# Mutating a nanobody against a Cuniculiplasma PRC-barrel domain-containing protein

Target sequence: MISTDALIEKPVYTEKGVLVGNVYDVILDFESGNVYGLLIKDTNSNVVSEGIPISIPFRWIKSIGDAILLLTFPEKVSYNRREVN

Starting nanobody, numbered sequentially along the chain: QVQLVESGGGSVQAGGSLRLSCAASGSTSSILAMGWFRQAPGKEREGVAALTARSGTTYYANSVKGRFTVSLDNAKNTVYLQMNSLKPEDTALYYCAAFAVRGFGSSRPLSPQYWGQGTQVTVSA

Predicted starting complex, target first:
Amino acid sequence: MISTDALIEKPVYTEKGVLVGNVYDVILDFESGNVYGLLIKDTNSNVVSEGIPISIPFRWIKSIGDAILLLTFPEKVSYNRREVN
Amino acid sequence: QVQLVESGGGSVQAGGSLRLSCAASGSTSSILAMGWFRQAPGKEREGVAALTARSGTTYYANSVKGRFTVSLDNAKNTVYLQMNSLKPEDTALYYCAAFAVRGFGSSRPLSPQYWGQGTQVTVSA
Repeated sequence: MISTDALIEKPVYTEKGVLVGNVYDVILDFESGNVYGLLIKDTNSNVVSEGIPISIPFRWIKSIGDAILLLTFPEKVSYNRREVN
Repeated sequence: QVQLVESGGGSVQAGGSLRLSCAASGSTSSILAMGWFRQAPGKEREGVAALTARSGTTYYANSVKGRFTVSLDNAKNTVYLQMNSLKPEDTALYYCAAFAVRGFGSSRPLSPQYWGQGTQVTVSA
């Protein structure tokens, strides 16, 4: 049976240990024939404005185990009020 | 290990139809997406169509949109490529491929890790 359990439904955490959401599906970069990244459908509104769906580029992934850890993730921001280091 | 076996290739006149099948066996629980690639003589291999296993999101090359349909029968572990309105430029060796996570420990993009042996499609004018 073709299954998706290698990545699907795994929790994704920021580098600071904050839950972003669970993997819903993969996104292909079809022109290159590669996986582009991960789609997270239901996101944590504390780190993603309005809890909207987001894509995580595969290059941001640090490790995949029982959970997916990211190398980096942008802070939740307003374009008018971003305070970056 | 995953094994992929294509079938359904053959010769057809322009305007005809063919349906390719790709049966997957082995450790299929690691498959994230499956697709079809093709290579004509003297040309680079190119993507034709693919779908993701979870939601069935489909991808098509612009040259085949509206003519080809990719689908999955999960009960049979088989992906299909329905090819309609075939043209001579569709002549190629068609490969089934699977995107899987194996030996993963980096953030690098995944290319297809498993390939079939290919099935020939020939479209005469």

All structures and binding outcomes here are computed predictions, not measurements.

## Trial 1: Ala50→Ile, Ser106→Met

Problem: What do Ala50→Ile in the binder's CDR2 and Ser106→Met in CDR3 do?

Solution: The pair is computed to be strongly unfavorable, and no reliable pose emerges. Ala50 lies against target Phe30, where isoleucine may not fit, while Ser106 has no stable contact. The parent sequence, the best design so far, is replaced only after a favorable trial.

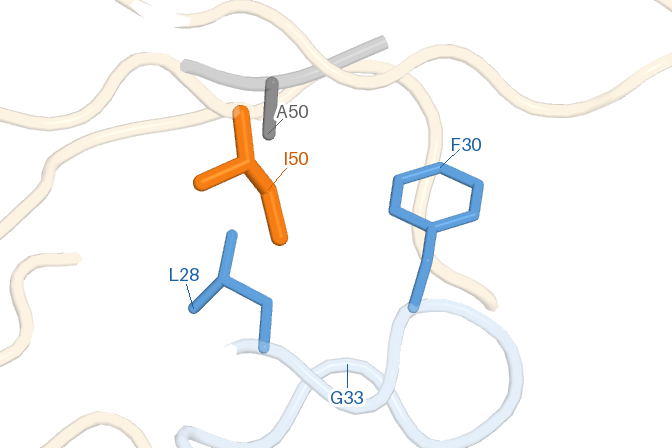
Ala50→Ile near target Leu28, Phe30 and Gly33, with the old side chain gray, the new orange and the target blue. Dashes in these pictures mark polar contacts in a single prediction; the discussion ignores those that don't recur across predictions.

## Trial 2: Ser55→Tyr, Ser107→Asn

Problem: How do Ser55→Tyr (CDR2) and Ser107→Asn (CDR3) fare?

Solution: They are computed to be neutral. Tyr55 trades hydrogen bonds to target Asp25 for packing on Tyr24 and Asp25, which binder Arg54 stops touching. Gains and losses may cancel. Position 107 loses only glancing contacts.

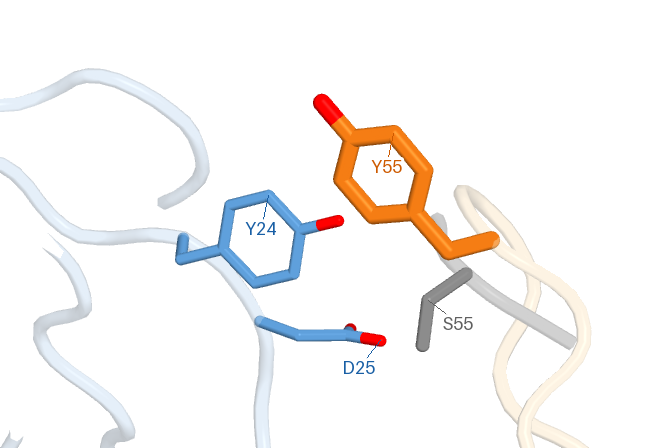
Ser55→Tyr beside target Tyr24 and Asp25.

## Trial 3: Ser30→Leu, Tyr59→Asn

Problem: What follows from Ser30→Leu (CDR1) and Tyr59→Asn (CDR2)?

Solution: The result is computed to be unfavorable, with no dependable pose. Ser30 only grazes the target, but Tyr59 packs on target Leu28 and Phe30 and hydrogen-bonds to the Leu28 backbone. Asparagine is probably too short for both jobs.

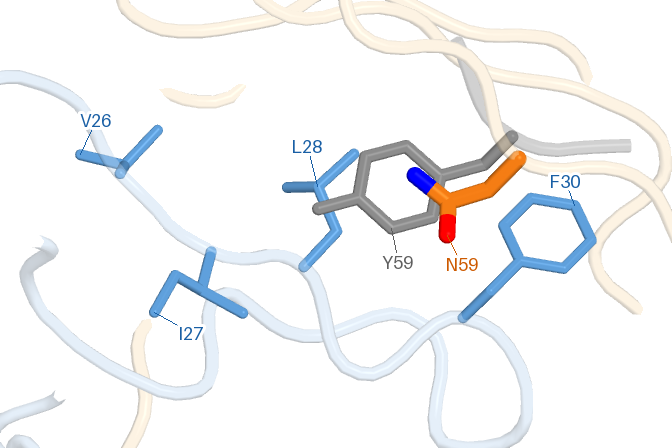
Tyr59→Asn near target Leu28 and Phe30.

## Trial 4: Ser29→Thr, Ser106→Val

Problem: Do Ser29→Thr (CDR1) and Ser106→Val (CDR3) matter?

Solution: The computed outcome is essentially unchanged. Thr29, like serine, skims the target's N-terminus. Val106 gains packing on target Phe58 and Ile64 without evident benefit.

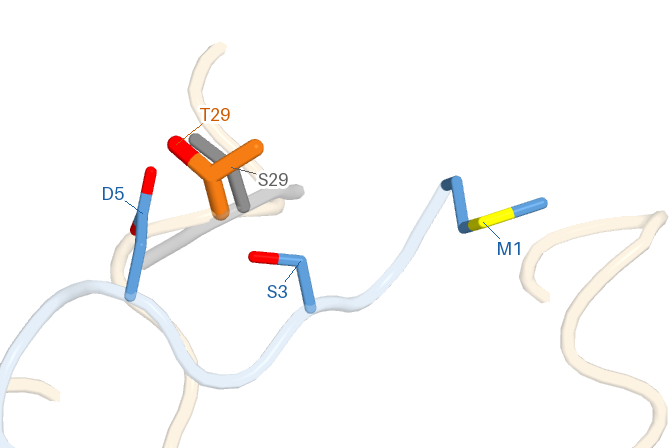
Ser29→Thr near target Met1, Ser3 and Asp5.

## Trial 5: Ser55→Thr, Phe99→Trp

Problem: What about Ser55→Thr (CDR2) with Phe99→Trp (CDR3)?

Solution: This pair is computed to be favorable and enters the parent sequence. Thr55 still hydrogen-bonds to target Asp25 and adds packing on it and Tyr24. Trp99 gives up target Asn34 but keeps Leu28, Gly33 and Val35, and hydrogen-bonds to the Gly33 backbone, which phenylalanine's ring cannot do. Either mutation could be responsible.

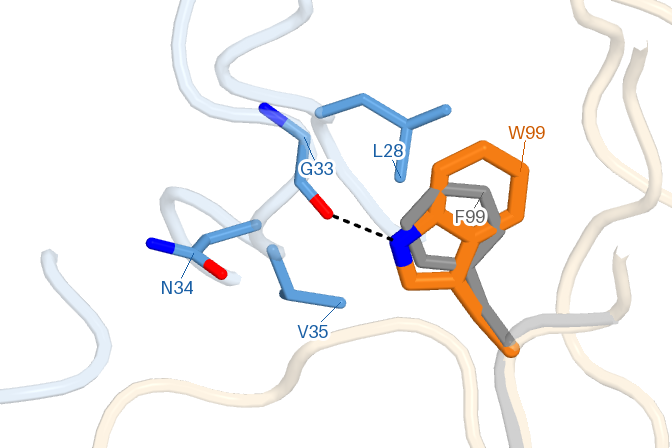
Phe99→Trp among target Leu28, Gly33, Asn34 and Val35.

## Trial 6: Arg108→Leu, Leu110→Ser

Problem: How does CDR3 take Arg108→Leu and Leu110→Ser?

Solution: Together they are computed to be unfavorable. Where arginine merely brushes target Phe58, Leu108 packs on Leu38, Phe58, Ile61 and Ile64. Ser110 keeps the backbone hydrogen bond to target Val35 but stops packing on it, and binder Pro109 leaves target Asn34. These losses may outweigh the gain.

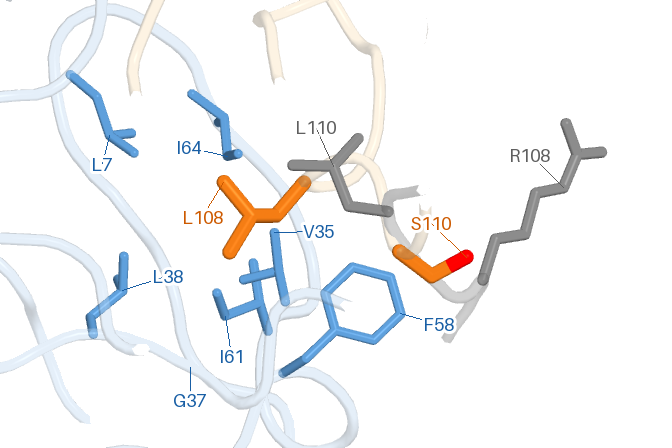
Leu110→Ser and Arg108→Leu near target Val35, Leu38, Phe58, Ile61 and Ile64.

## Trial 7: Met34→Ile, Arg54→Gly

Problem: What comes of Met34→Ile (CDR1) and Arg54→Gly (CDR2)?

Solution: The combination is computed to be favorable, and both mutations carry forward. Ile34 largely withdraws from target Ile2. Removing Arg54 sacrifices a salt bridge to target Glu9 and contacts with Ile8 and Tyr24, but the Gly54 backbone and binder Thr57 now hydrogen-bond to target Asp25. Glycine may let the loop settle around that carboxylate.

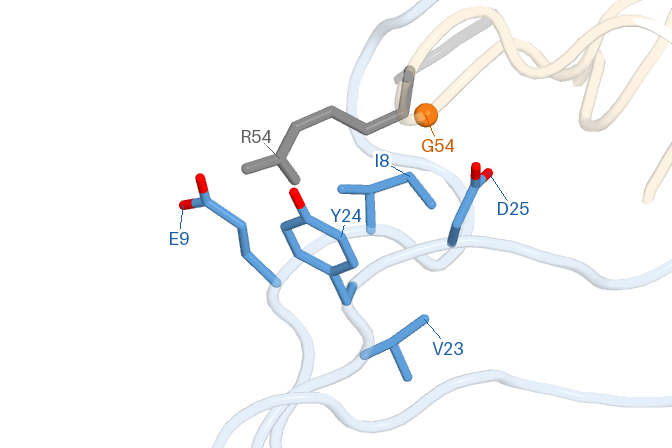
Arg54→Gly near target Ile8, Glu9, Tyr24 and Asp25.

## Trial 8: Ser29→Leu, Tyr59→Arg

Problem: What is the effect of Ser29→Leu (CDR1) with Tyr59→Arg (CDR2)?

Solution: It is computed to be highly unfavorable, leaving the pose uncertain. In the parent sequence, Ser29 shares a backbone hydrogen bond with target Ala6. Tyr59 covers nonpolar target Leu28 and Phe30, a patch that probably suits charged arginine poorly.

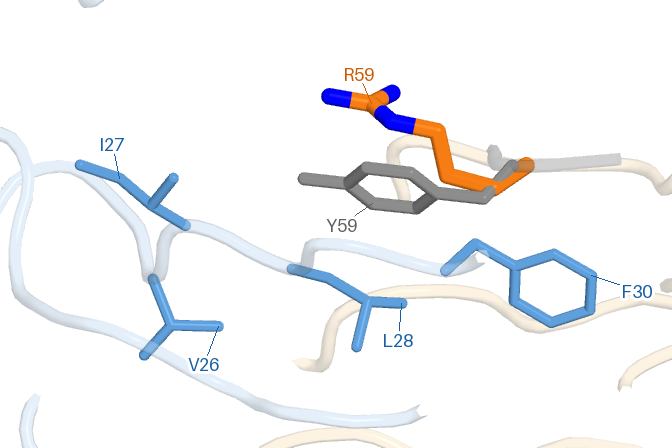
Tyr59→Arg near target Leu28 and Phe30.

## Trial 9: Gly54→Gln, Tyr59→Ile

Problem: How does CDR2 respond to Gly54→Gln and Tyr59→Ile?

Solution: These mutations are computed to be very unfavorable. Gln54 reaches target Ile8 but loses the backbone bond to Asp25. Ile59 still packs on target Leu28 and Phe30 but lacks a hydroxyl to bond with the Leu28 backbone. Packing alone seems insufficient.

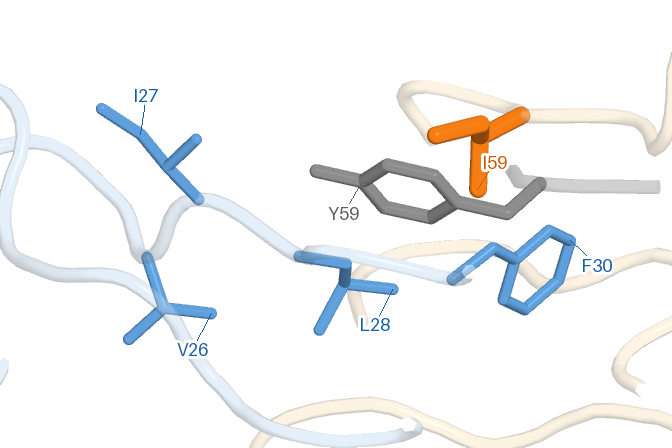
Tyr59→Ile against target Leu28 and Phe30.

## Trial 10: Ser29→Tyr, Pro109→Tyr

Problem: What do Ser29→Tyr (CDR1) and Pro109→Tyr (CDR3) change?

Solution: The pair is computed to make little difference. Position 29 loses its backbone bond to target Ala6, and position 109 its packing on target Phe58, suggesting that neither contact is essential.

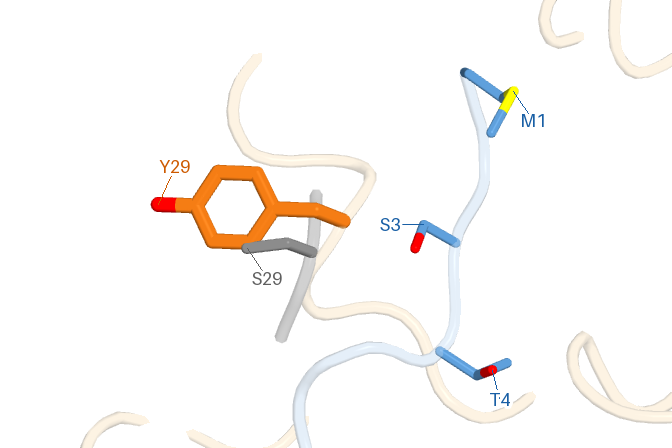
Ser29→Tyr near target Met1, Ser3 and Thr4.

## Trial 11: Thr52→Ser, Trp99→Phe

Problem: What happens with Thr52→Ser (CDR2) and Trp99→Phe (CDR3)?

Solution: The outcome is computed to be strongly unfavorable. Ser52 keeps the hydrogen bond to target Asp25 but, a methyl group smaller, leaves Val26. Phe99 picks up target Asn34 while losing Leu28 and the bond to Gly33. Both plausibly loosen the fit.

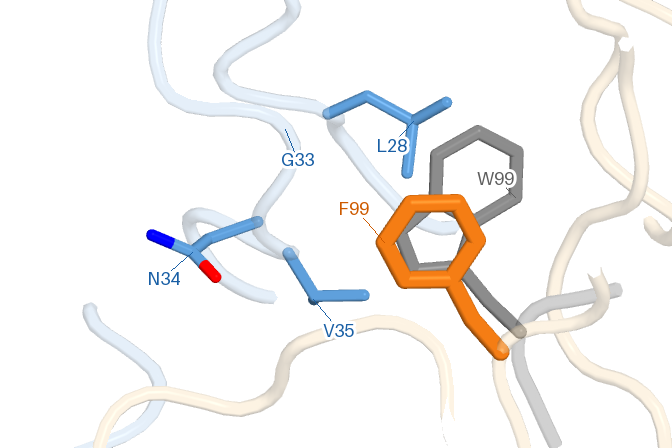
Trp99→Phe among target Leu28, Gly33, Asn34 and Val35.

## Trial 12: Thr28→Ile, Gly105→Ser

Problem: Where do Thr28→Ile (CDR1) and Gly105→Ser (CDR3) lead?

Solution: They are computed to be favorable, giving a new parent sequence. Ile28 exchanges a hydrogen bond to the target Met1 backbone for packing on Met1, stays on Ile2 and forms a backbone bond with Ser3. Ser105 makes little contact, but binder Phe104 gains target Ile61 and Lys62, and binder Ser106 gains target Arg59. Either loop could supply the benefit.

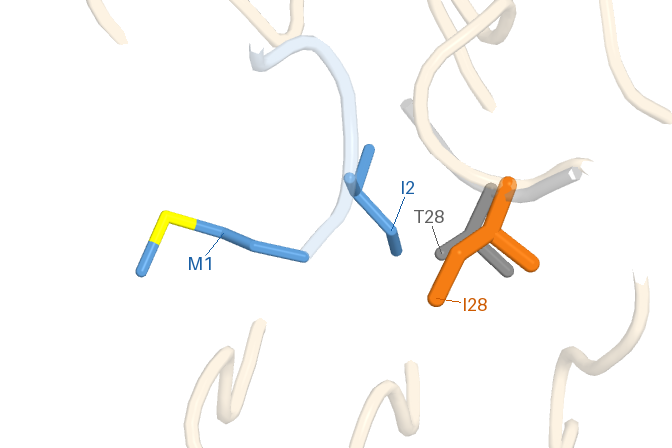
Thr28→Ile beside target Met1 and Ile2.

## Trial 13: Leu32→Lys, Thr55→Ser

Problem: How do Leu32→Lys (CDR1) and Thr55→Ser (CDR2) perform?

Solution: The pair is computed to be severely unfavorable, and no convincing pose remains. Leu32 rests on target Leu7 and Val26, where burying lysine's charge would be costly. That is the likelier cause, since earlier designs dock with Ser55, though Thr55's packing on target Tyr24 may also count.

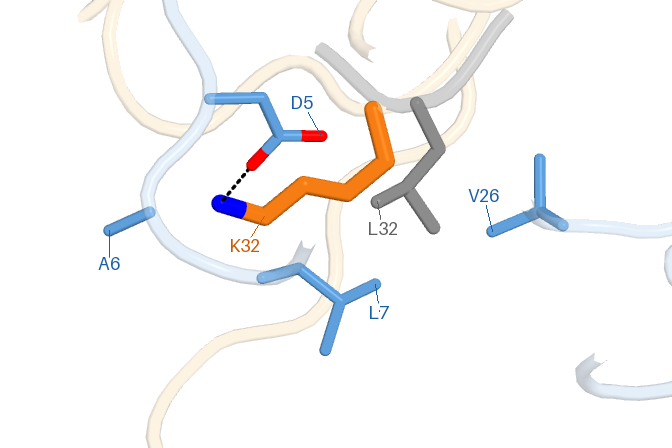
Leu32→Lys near target Leu7 and Val26.

## Trial 14: Trp99→Phe, Phe104→Tyr

Problem: What do Trp99→Phe and Phe104→Tyr do in CDR3?

Solution: This trial is computed to be unfavorable. Tyr104 leaves target Lys62, adds Phe58 and Ile64, and hydrogen-bonds to the Ile61 backbone. Phe99 again loses target Leu28 and the Gly33 bond, which may be the deciding cost.

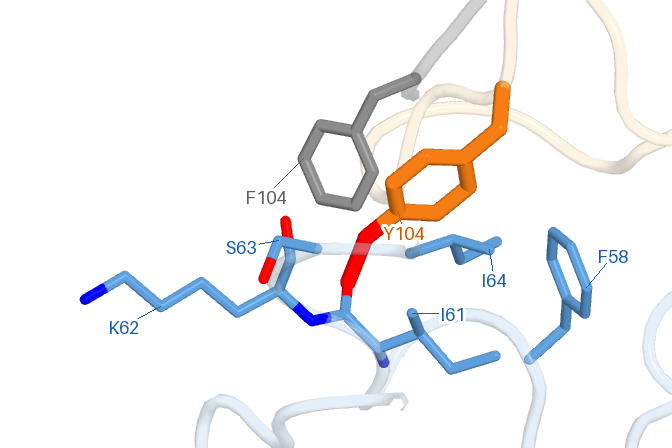
Phe104→Tyr near target Phe58, Ile61, Lys62 and Ile64.

## Trial 15: Tyr59→Trp, Ser106→Glu

Problem: What results from Tyr59→Trp (CDR2) and Ser106→Glu (CDR3)?

Solution: The mutations are computed to be markedly unfavorable. Trp59 covers target Leu28 and Phe30 but misses the hydrogen bond, so an aromatic ring alone may not suffice. Position 106 also loses target Arg59, and binder Phe104 loses target Lys62.

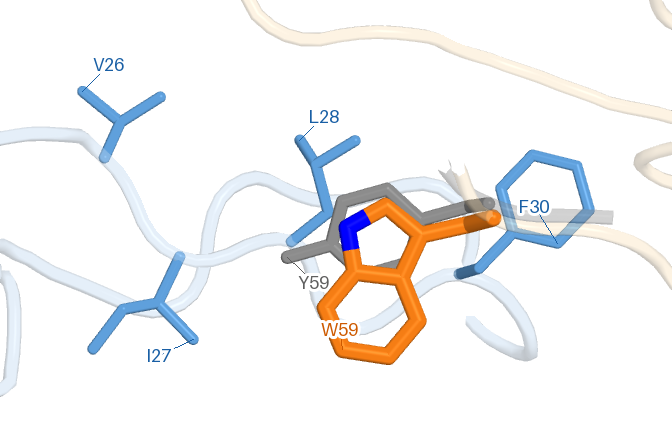
Tyr59→Trp against target Leu28 and Phe30.

## Trial 16: Ser29→His, Ala53→Pro

Problem: How do Ser29→His (CDR1) and Ala53→Pro (CDR2) turn out?

Solution: They are computed to be unfavorable. His29 keeps the backbone bond to target Ala6 but drops serine's bond to Asp5. Position 53 shifts from target Ser3 to Ile2 and Thr4, and binder Thr52 stops packing on target Asp25, perhaps because proline reshapes the loop.

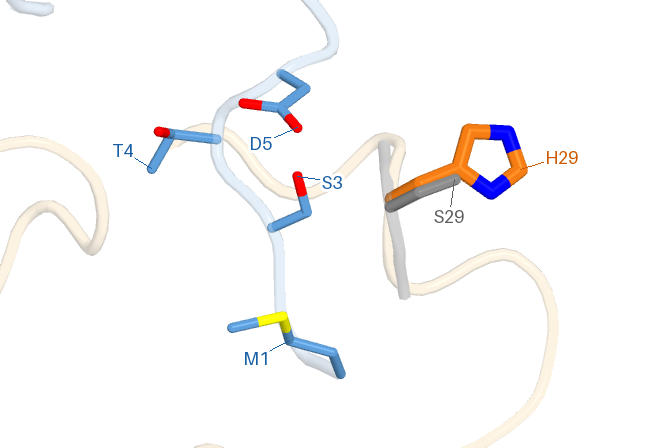
Ser29→His near target Ser3, Thr4 and Asp5.

## Trial 17: Ala53→Leu, Trp99→Ser

Problem: What about Ala53→Leu (CDR2) with Trp99→Ser (CDR3)?

Solution: This combination is computed to be very unfavorable. Ser99 scarcely reaches target Gly33 and Val35, probably leaving a gap where the indole sat. Leu53 shifts to target Ile2 and Thr4, as proline does, and binder Thr52 again loses packing on target Asp25.

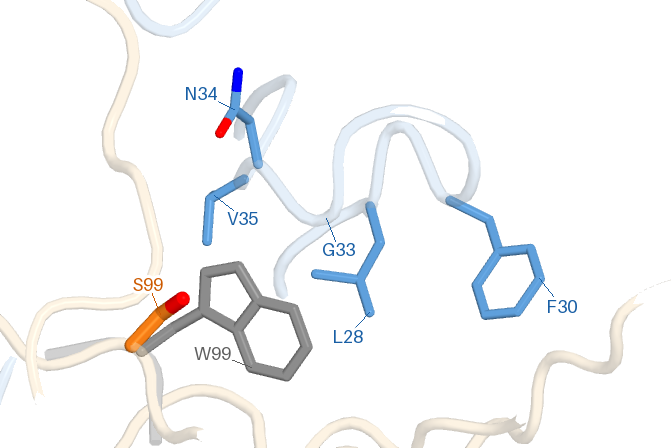
Trp99→Ser near target Leu28, Gly33 and Val35.

## Trial 18: Ala33→Thr, Phe104→Gln

Problem: What follows from Ala33→Thr (CDR1) and Phe104→Gln (CDR3)?

Solution: The pair is computed to be strongly unfavorable. Thr33 loses alanine's close contact with target Leu28, and Gln104 abandons target Ile61 and Lys62. Both sites may prefer nonpolar side chains.

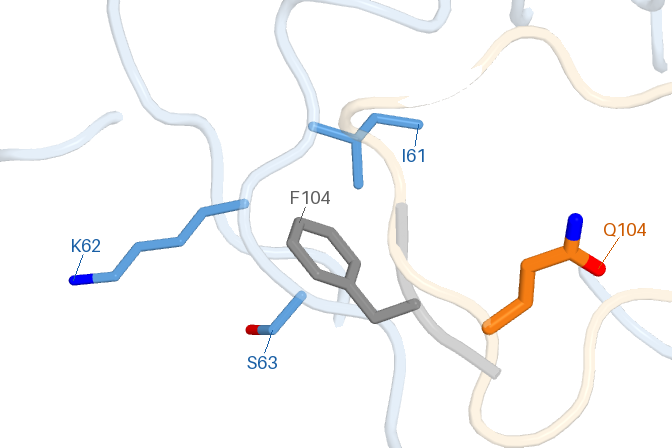
Phe104→Gln near target Ile61 and Lys62.

## Trial 19: Gly54→Val, Ser111→Thr

Problem: What is the effect of Gly54→Val (CDR2) and Ser111→Thr (CDR3)?

Solution: It is computed to be unfavorable. Val54 packs on target Thr4 and Ile8, but binder positions 54 and 55 lose their backbone bonds to target Asp25. Thr111, like serine, only skims target Gly33 and Asn34, so valine is the likelier cause.

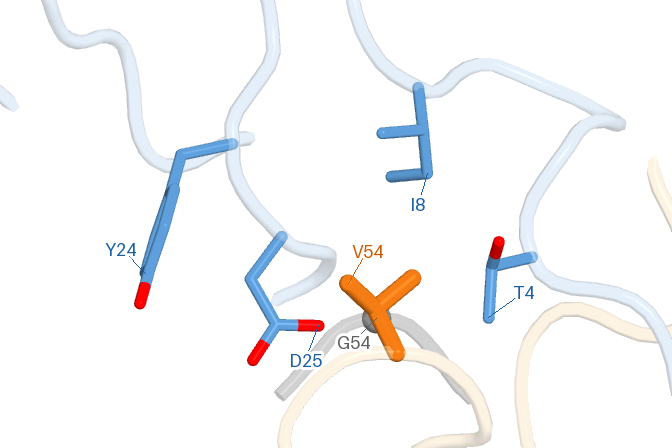
Gly54→Val near target Thr4, Ile8, Tyr24 and Asp25.

## The final design

The best design comes from trial 12 and carries Thr28→Ile, Met34→Ile, Arg54→Gly, Ser55→Thr, Phe99→Trp and Gly105→Ser. It is computed to be far more favorable than the start, with moderate confidence in its interface.

Final sequence: QVQLVESGGGSVQAGGSLRLSCAASGSISSILAIGWFRQAPGKEREGVAALTAGTGTTYYANSVKGRFTVSLDNAKNTVYLQMNSLKPEDTALYYCAAWAVRGFSSSRPLSPQYWGQGTQVTVSA

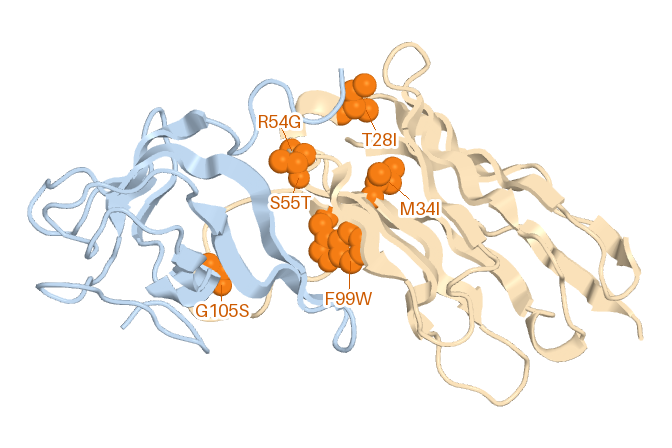
The final complex, with the target pale blue, the binder pale orange and the mutated side chains as orange spheres.

## What this target wants

Mutations come in pairs, so individual preferences are inferences. The predictions favor a compact CDR2 that hydrogen-bonds to target Asp25 through Thr52, Gly54, Thr55 and Thr57. They also favor binder Tyr59 and Trp99, whose rings pack on target Leu28 while bonding to the target's backbone.

Elsewhere, they favor nonpolar binder residues: Ile28 on target Met1 and Ile2, Leu32 on Leu7 and Val26, Phe104 on Ile61 and Lys62, and Leu110 on Val35 and Phe58.

They argue against replacing binder Tyr59, shrinking Trp99 or Leu110, placing a charge at 32, or enlarging Ala33, Ala50, Ala53 or Gly54. Added packing generally does not pay in these predictions when it costs hydrogen bonds to target Asp25.